# Designing a nanobody against acetate–CoA ligase

The target is a chordate acetate–CoA ligase.

Target sequence: MPILNHLVLFSVPQCVLRHHAVADCAVVGQEDALKGHVPFALCVLRDDVKKEEEKILEDIVEQVRNNIGPVAAFQKGVFVKQLPKTRSGKIPRSALSALVSGKPYKITPTIEDASVFKHIEEVLKKN

Starting nanobody, numbered sequentially rather than by an antibody scheme: QVQLVESGGGLVQAGGSLRLSCAASGSSFSIYYMGWYRQAPGKQRELVAAIDDGGNIDYADSVKGRFTISRDNAKNTVYLQMNSLKPGDTAVYYCNLFALEDTRFDLYWGQGTQVTVSS

Predicted complex (target, then binder):
């Protein structure tokens, strides 16, 4: 089972961002009743890329396996339209982790566009 | 939803063989790798074998040379041929797969099939 650690949280998204179709990527912890905390990836694809999420995911999985290893934690996540950012460009990781875990989260005034949280919440509820 | 149906488990004498099958079904999904894990009583679930959509294979050291994983992409099915079985191979064997369904990707697990190897 994948372990939530510094390599997974920071190196995996850097590896994913190397793919030409990926505009943004973050990995946060998702609380899971059976597994504890699991890595959860949120990936944003570039607008000018044709919708071939299946092929892009295939490429990303291969990149992570080759550069990080087969035990890498790119095994759960979602494609979203946008990631929430602070005005300084930082990912609000604790809020995002709570969001993907279905827990209450706080949107601080430093967040540039709070509606992004609602959009992600809606995507997670569809399935 | 992705659903996994496992078959082929059972009781076998040491030195014998079994073939496990796992078929994936569901509406709209794409499978990137499939694999087999096992869990013996009181032990952690461990990887047995995995195969990706490019044919790359990974085996646990304890089964290398005795077990063979293969997949049929047309049927979305993975197989585990288990030869030269030992009592230490006794466990519940779980099929899994990594797949994209709509915009979400995850590991999906079967319910498991018991394999018992008698001495």

All structures and outcomes here are computed from models of the interface, not measured.

## CDR3 and the target's strands

Round 1 combines Asp53Asn in CDR2 with Glu101Arg, Arg104Lys and Phe105Asp in CDR3. Asp53 lies against the target's like-charged Glu58, Glu101 grazes its Asn127, and Arg104 meets its Val78, Leu124 and Asn127. Phe105 nestles among target Ala41, Leu57, Phe74 and the strand from Lys76 to Phe79, making a backbone hydrogen bond with Gly77.

For this variant, predicted association is disfavored relative to the starting design, which remains the incumbent, or best design so far. No reliable pose emerges. Putting a charge in Phe105's largely nonpolar site is a plausible cause, although that mutation is not isolated.

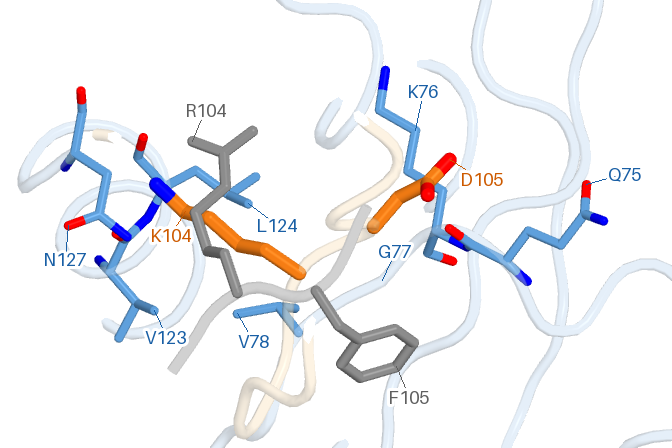
Phe105Asp and Arg104Lys overlaid on the earlier pose near target Lys76, Val78 and Leu124, with old side chains gray, new ones orange and target residues blue. Each close-up shows one of several predicted models, with close polar atoms joined by dashes; the description keeps to bonds found in a majority of the models.

Round 2 makes Phe98Gln, replacing a CDR3 ring that rests on target Leu57, Val61, Phe74 and Gln75. The mutation is predicted to make the nanobody a looser binder than the incumbent. Its new contacts are uncertain, but a polar amide probably covers this hydrophobic patch poorly.

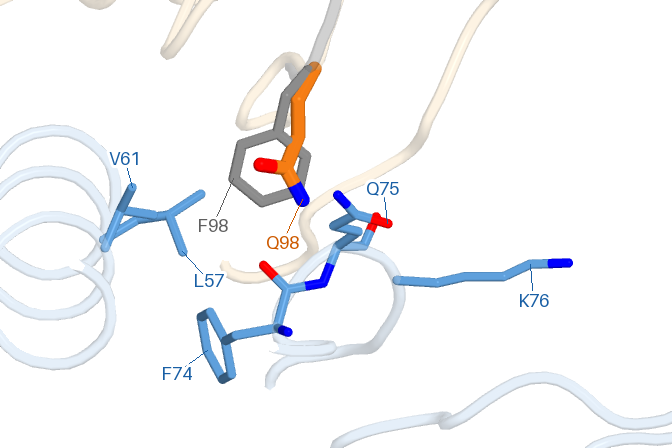
Phe98Gln on the earlier pose, with target Leu57, Val61 and Phe74.

Round 3 introduces Ser30Tyr, Phe98Thr, Phe105Leu and Leu107Gln. Besides both phenylalanines, it alters CDR1's Ser30, which hydrogen-bonds to target Glu54, and CDR3's Leu107, which pairs backbones with target Gln75. The modelled hold is far looser than the incumbent's, and the binder cannot be placed reliably. Losing both aromatic rings may cost too much packing, though the other mutations could contribute.

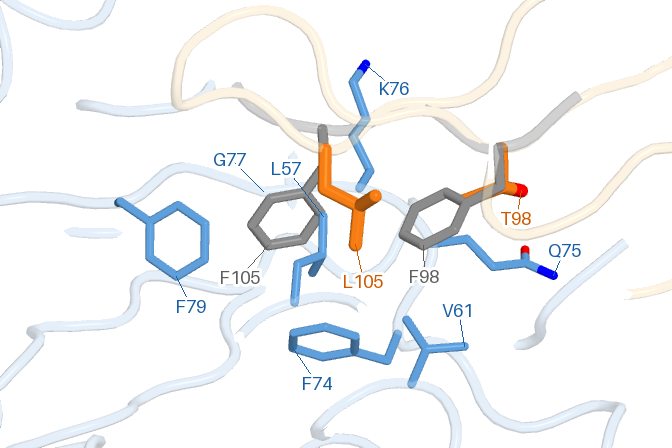
Phe105Leu and Phe98Thr on the earlier pose, beside target Leu57, Phe74 and Phe79.

Round 4 pairs Glu101Ile with Thr103Val. Glu101 only brushes target Asn127, while Thr103 makes a backbone hydrogen bond with target Phe79. The expected effect on affinity is beneficial, and this variant becomes the incumbent.

Val103 keeps the backbone bond and adds packing against target Val78 and Phe79. Ile101 finds no lasting partner, and Arg104 loses contact with target Asn127. Valine is shaped like threonine but has a methyl in place of the hydroxyl, which may suit this nonpolar strand. Removing the charge of Glu101 could equally be responsible.

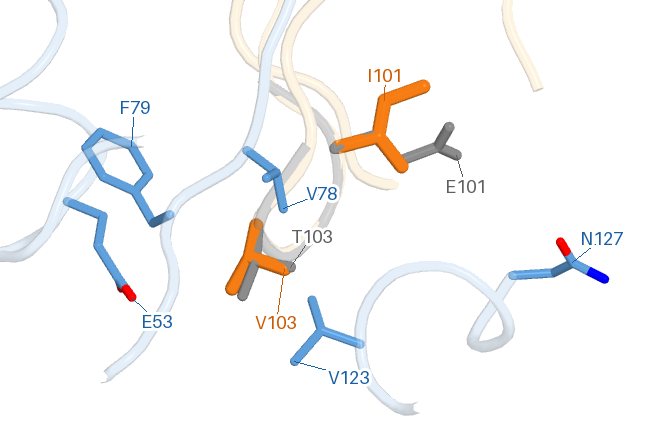
Thr103Val and Glu101Ile with target Glu53, Val78, Phe79 and Asn127.

## The hydrophobic center and its neighbors

Round 5 joins Asp58Trp to Phe98Thr. The binder's Asp58, in CDR2, just reaches target Arg65, while Phe98 covers target Leu57, Val61 and Gln75. Predicted association is strongly disfavored relative to the incumbent. There is no dependable pose, but loss of the Phe98 ring would fit round 2, and the bulky tryptophan may add its own cost.

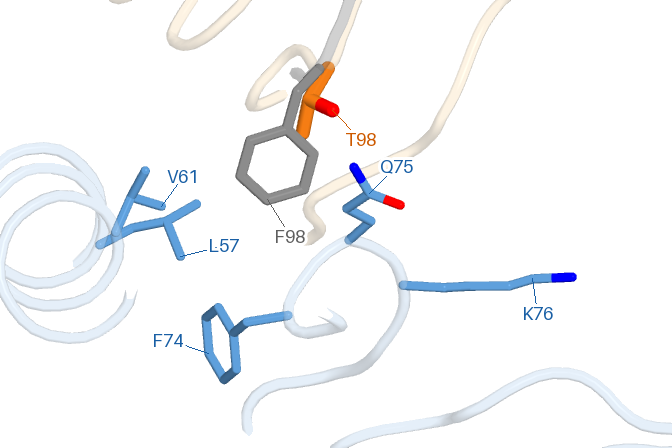
Phe98Thr on the earlier pose, facing target Leu57, Val61 and Gln75.

Round 6 makes Asp53Gly and Arg104Leu. Asp53 sits near target Glu58, and Arg104 leans on target Val78 while hydrogen-bonding to the backbone of Leu124. The pair is predicted to give a much looser binder, of uncertain placement. Leucine's side chain cannot donate that bond, and glycine may make CDR2 too flexible.

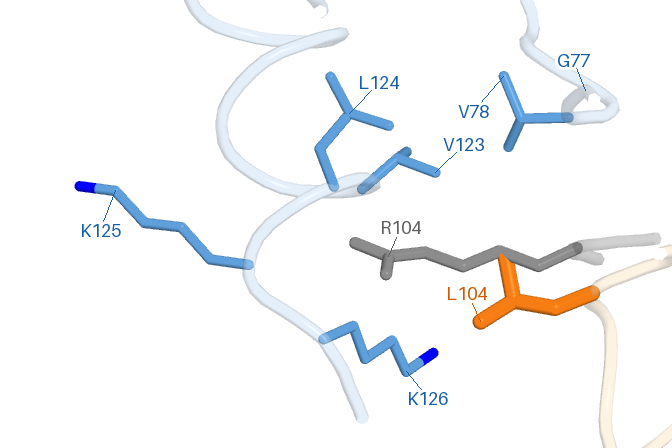
Arg104Leu on the earlier pose, near target Val78 and Leu124.

Round 7 tests Phe98Asp alone, again replacing the ring over target Leu57, Val61 and Gln75. The computed hold on the target is far looser. No trustworthy structure results, but burying a carboxylate means stripping away tightly held water, which may explain why aspartate fares even worse than neutral glutamine.

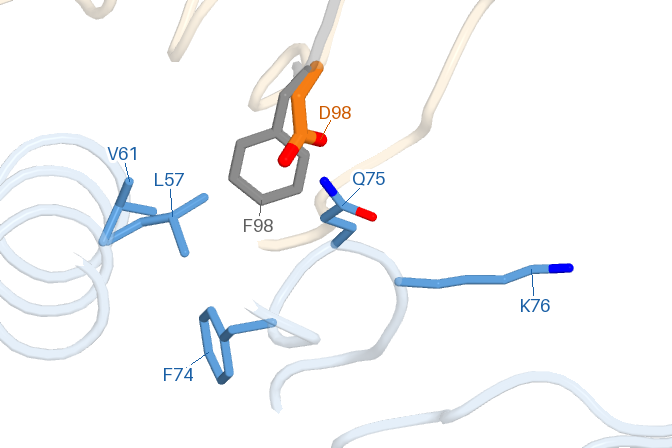
Phe98Asp on the earlier pose, with target Leu57, Val61 and Phe74.

Round 8 combines Tyr33Leu, Leu100Trp, Val103Ile and Phe105Asn. Tyr33 of CDR1 hydrogen-bonds to target Gln75, and Leu100 fits between the target's helix (Glu53, Glu54, Leu57) and its Phe79. Val103 and Phe105 lie along the target strand. The expected effect on affinity is severely detrimental, and the new contacts are unresolved. Crowding at position 100 and lost packing at 105 are both plausible.

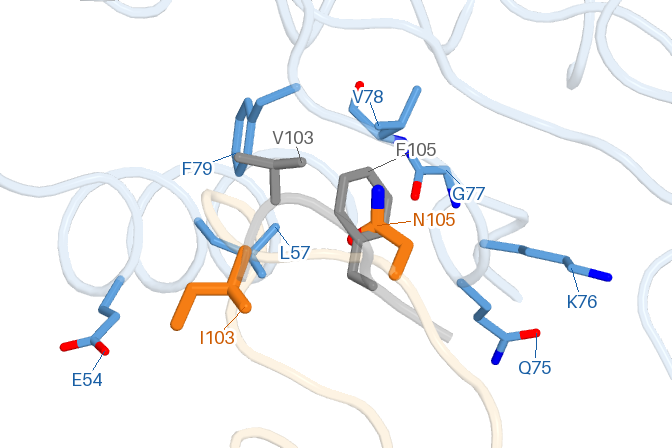
Phe105Asn and Val103Ile on the earlier pose, beside target Leu57, Val78 and Phe79.

Round 9 makes Val103Leu and Asp106Pro. Val103 contacts target Val78 and Phe79, and Asp106 rests against target Lys76. For this variant, modelled association is heavily disfavored, with no convincing pose. Proline removes a charge complementary to the lysine and may distort the backbone between binder residues 105 and 107, both of which hydrogen-bond to the target. Leucine may also fit poorly.

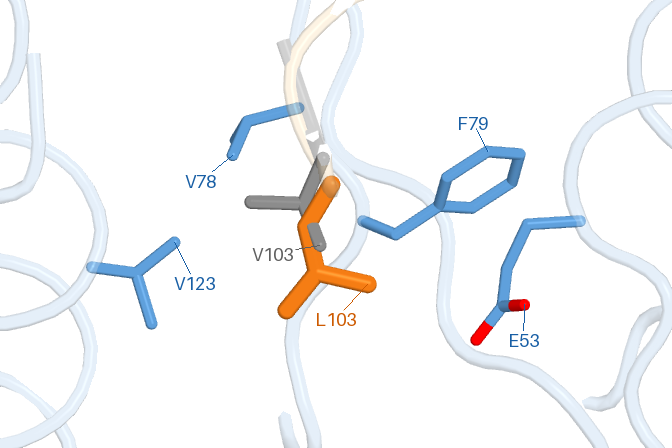
Val103Leu with target Glu53, Val78, Phe79 and Val123.

Round 10 brings together Asp52His, Asn56Arg, Asp102Gly and Phe105Asp. In CDR2, Asp52 forms a salt bridge with target Arg65, which Asn56 skims. In CDR3, Asp102 grazes target Lys126 and Phe105 fills its nonpolar site. The set is predicted to make a far looser binder than the incumbent. Its pose is unsettled, and Phe105Asp is again a likely but unproven cause.

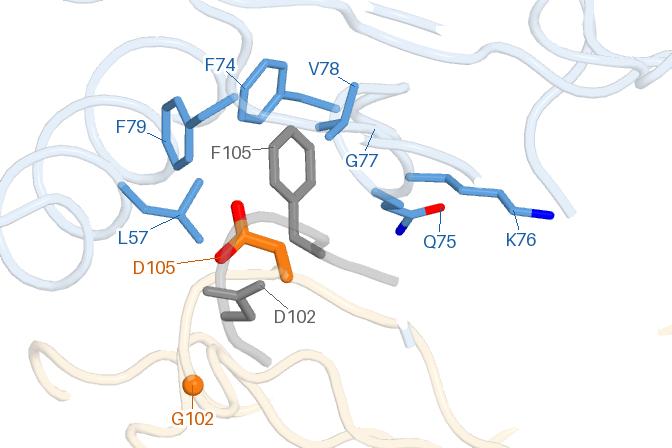
Phe105Asp and Asp102Gly on the earlier pose, with target Leu57, Phe74 and Phe79.

Round 11 makes Leu100Asn, at the residue wedged among target Glu53, Glu54, Leu57 and Phe79. The predicted hold is much looser, and no new contacts can be assigned. Because asparagine is close to leucine in size, the result suggests that this position needs hydrophobic character as well as bulk.

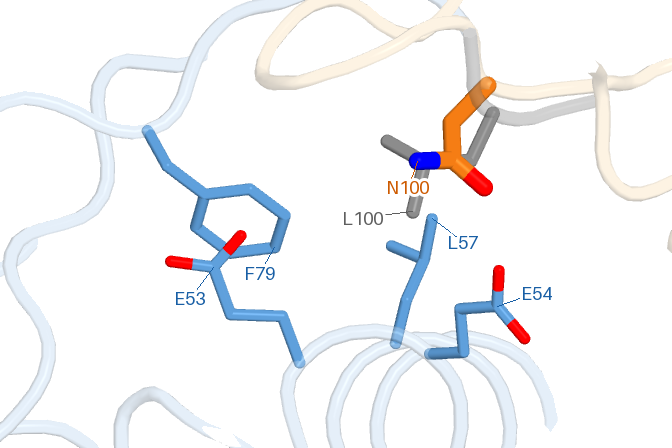
Leu100Asn among target Glu53, Glu54, Leu57 and Phe79.

## CDR1, CDR2 and the acidic helix

Round 12 applies Tyr32Ile, Asn56Gln, Asp58Ala and Val103Thr to the incumbent from round 4. Tyr32 lies on target Glu54, Leu57 and Glu58 and hydrogen-bonds to the Glu54 backbone. The binder's Asn56 and Asp58 lightly touch target Arg65, and Val103 sits against target Val78 and Phe79. The expected effect on affinity is beneficial, and all four mutations carry forward.

Ile32 keeps the helix packing without the hydrogen bond, Gln56 grazes target Glu62, and Ala58 has no steady partner. Thr103 retains its backbone bond and contact with target Phe79. Elsewhere, Tyr33 loses its bond to target Gln75, and Asp52 leaves target Arg65 and lies near the like-charged Glu58.

These contacts do not explain the gain, although removing the binder's Asp58 may ease repulsion from the acidic helix. The return to threonine shows that valine is not essential at 103.

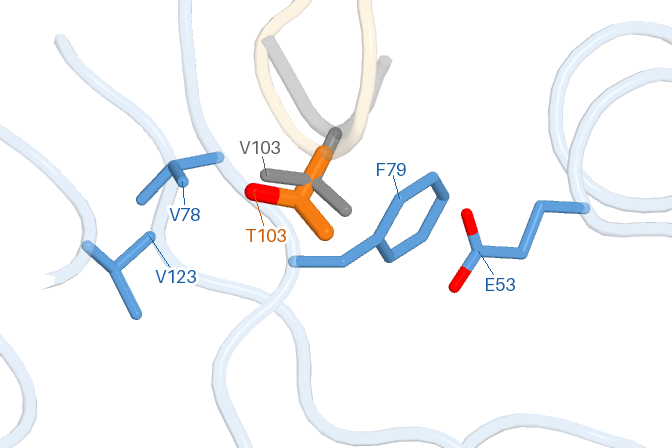
Val103Thr with target Glu53, Val78, Phe79 and Val123.

Round 13 makes Ile32Pro, where isoleucine lies across target Glu54, Leu57 and Glu58. Predicted association is strongly disfavored relative to the new incumbent, and the binding geometry is uncertain. Proline may reshape CDR1 while offering less side chain to the helix.

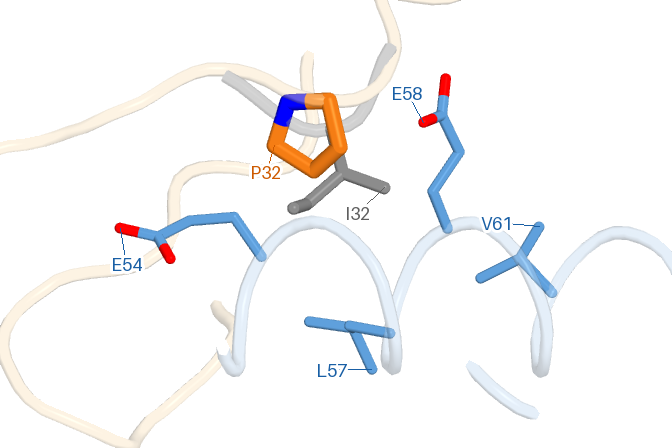
Ile32Pro on the earlier pose, beside target Glu54, Leu57, Glu58 and Val61.

Round 14 makes Gln56Lys, at a CDR2 residue in glancing contact with target Glu62. The mutation is predicted to make the nanobody a tighter binder, and it joins the incumbent. Lys56 lies against that glutamate and forms a salt bridge with it. As this is the only mutation, charge pairing is the likely explanation.

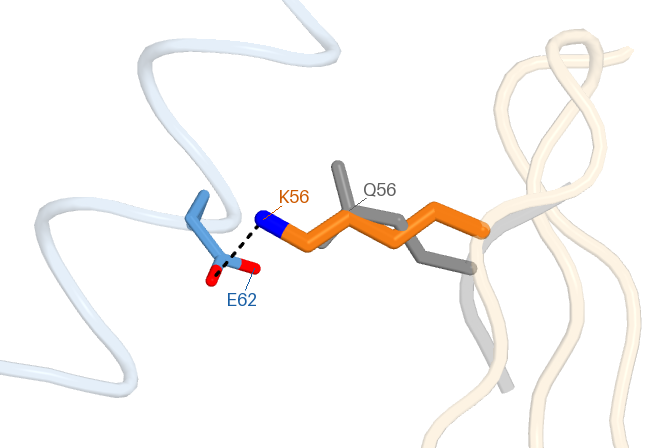
Gln56Lys with target Glu62.

## CDR3 and the target's C-terminal end

Round 15 tests Arg104Phe. In the incumbent, the arginine rests against target Asn127. The modelled hold becomes far looser, and no reliable pose is found. The old contact seems too modest to explain so large a loss, but an aromatic ring may be a poor substitute for a flexible, charged group here.

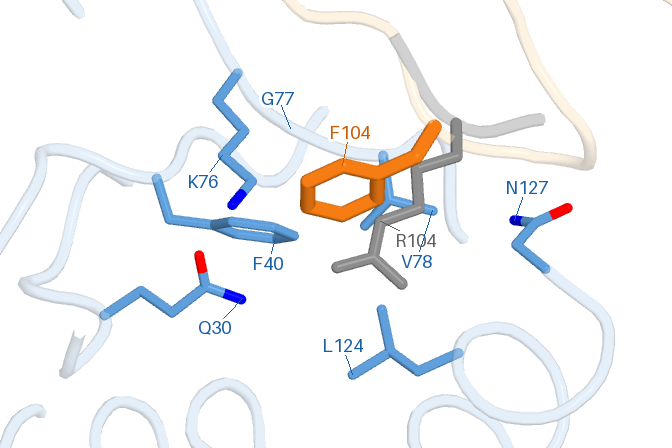
Arg104Phe on the earlier pose, near target Phe40, Val78, Leu124 and Asn127.

Round 16 tests Arg104Gln, replacing the same arginine beside target Asn127. The expected effect on affinity is strongly detrimental, and the contacts are again undetermined. Polarity alone appears insufficient, which points to arginine's charge or reach. Lysine shares the charge but appears only among other mutations, so its suitability remains open.

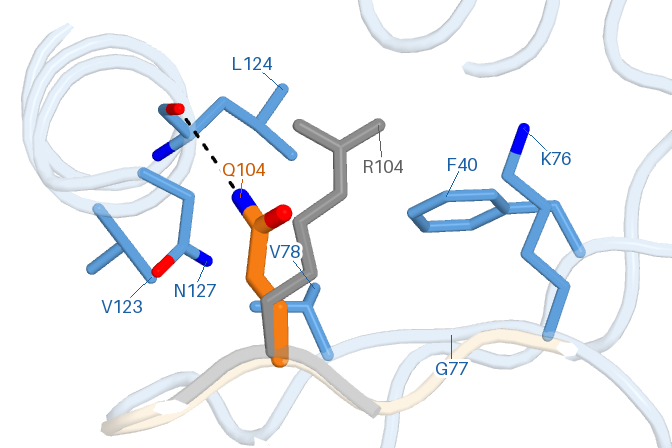
Arg104Gln on the earlier pose, near target Val78, Leu124 and Asn127.

## The interface as a whole

The best design is the incumbent from round 14, which is predicted to bind far better than the start, though its modelled interface is only moderately certain. It carries Tyr32Ile, Asn56Lys, Asp58Ala and Glu101Ile.

Final sequence: QVQLVESGGGLVQAGGSLRLSCAASGSSFSIIYMGWYRQAPGKQRELVAAIDDGGKIAYADSVKGRFTISRDNAKNTVYLQMNSLKPGDTAVYYCNLFALIDTRFDLYWGQGTQVTVSS

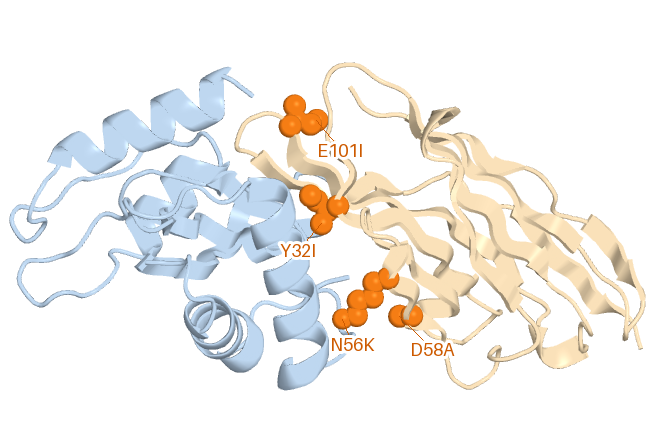
The final complex, with the target pale blue, the binder pale orange and side chains that differ from the start as orange spheres.

The predictions favor a binder whose CDR3 pairs its backbone at 103, 105 and 107 with target Phe79, Gly77 and Gln75, while Phe98, Leu100 and Phe105 cover the nonpolar surface between helix and strand. Single mutations support large hydrophobic side chains at 98 and 100. The case for Phe105 rests on its contacts and on combined mutations.

Around this center, the models favor arginine at 104, lysine at 56 opposite target Glu62, a small branched threonine or valine at 103, and a side chain such as isoleucine at 32 to lie along the helix. They disfavor polar or acidic replacements in the hydrophobic center, neutral replacements for Arg104, and proline at 32 and possibly at 106.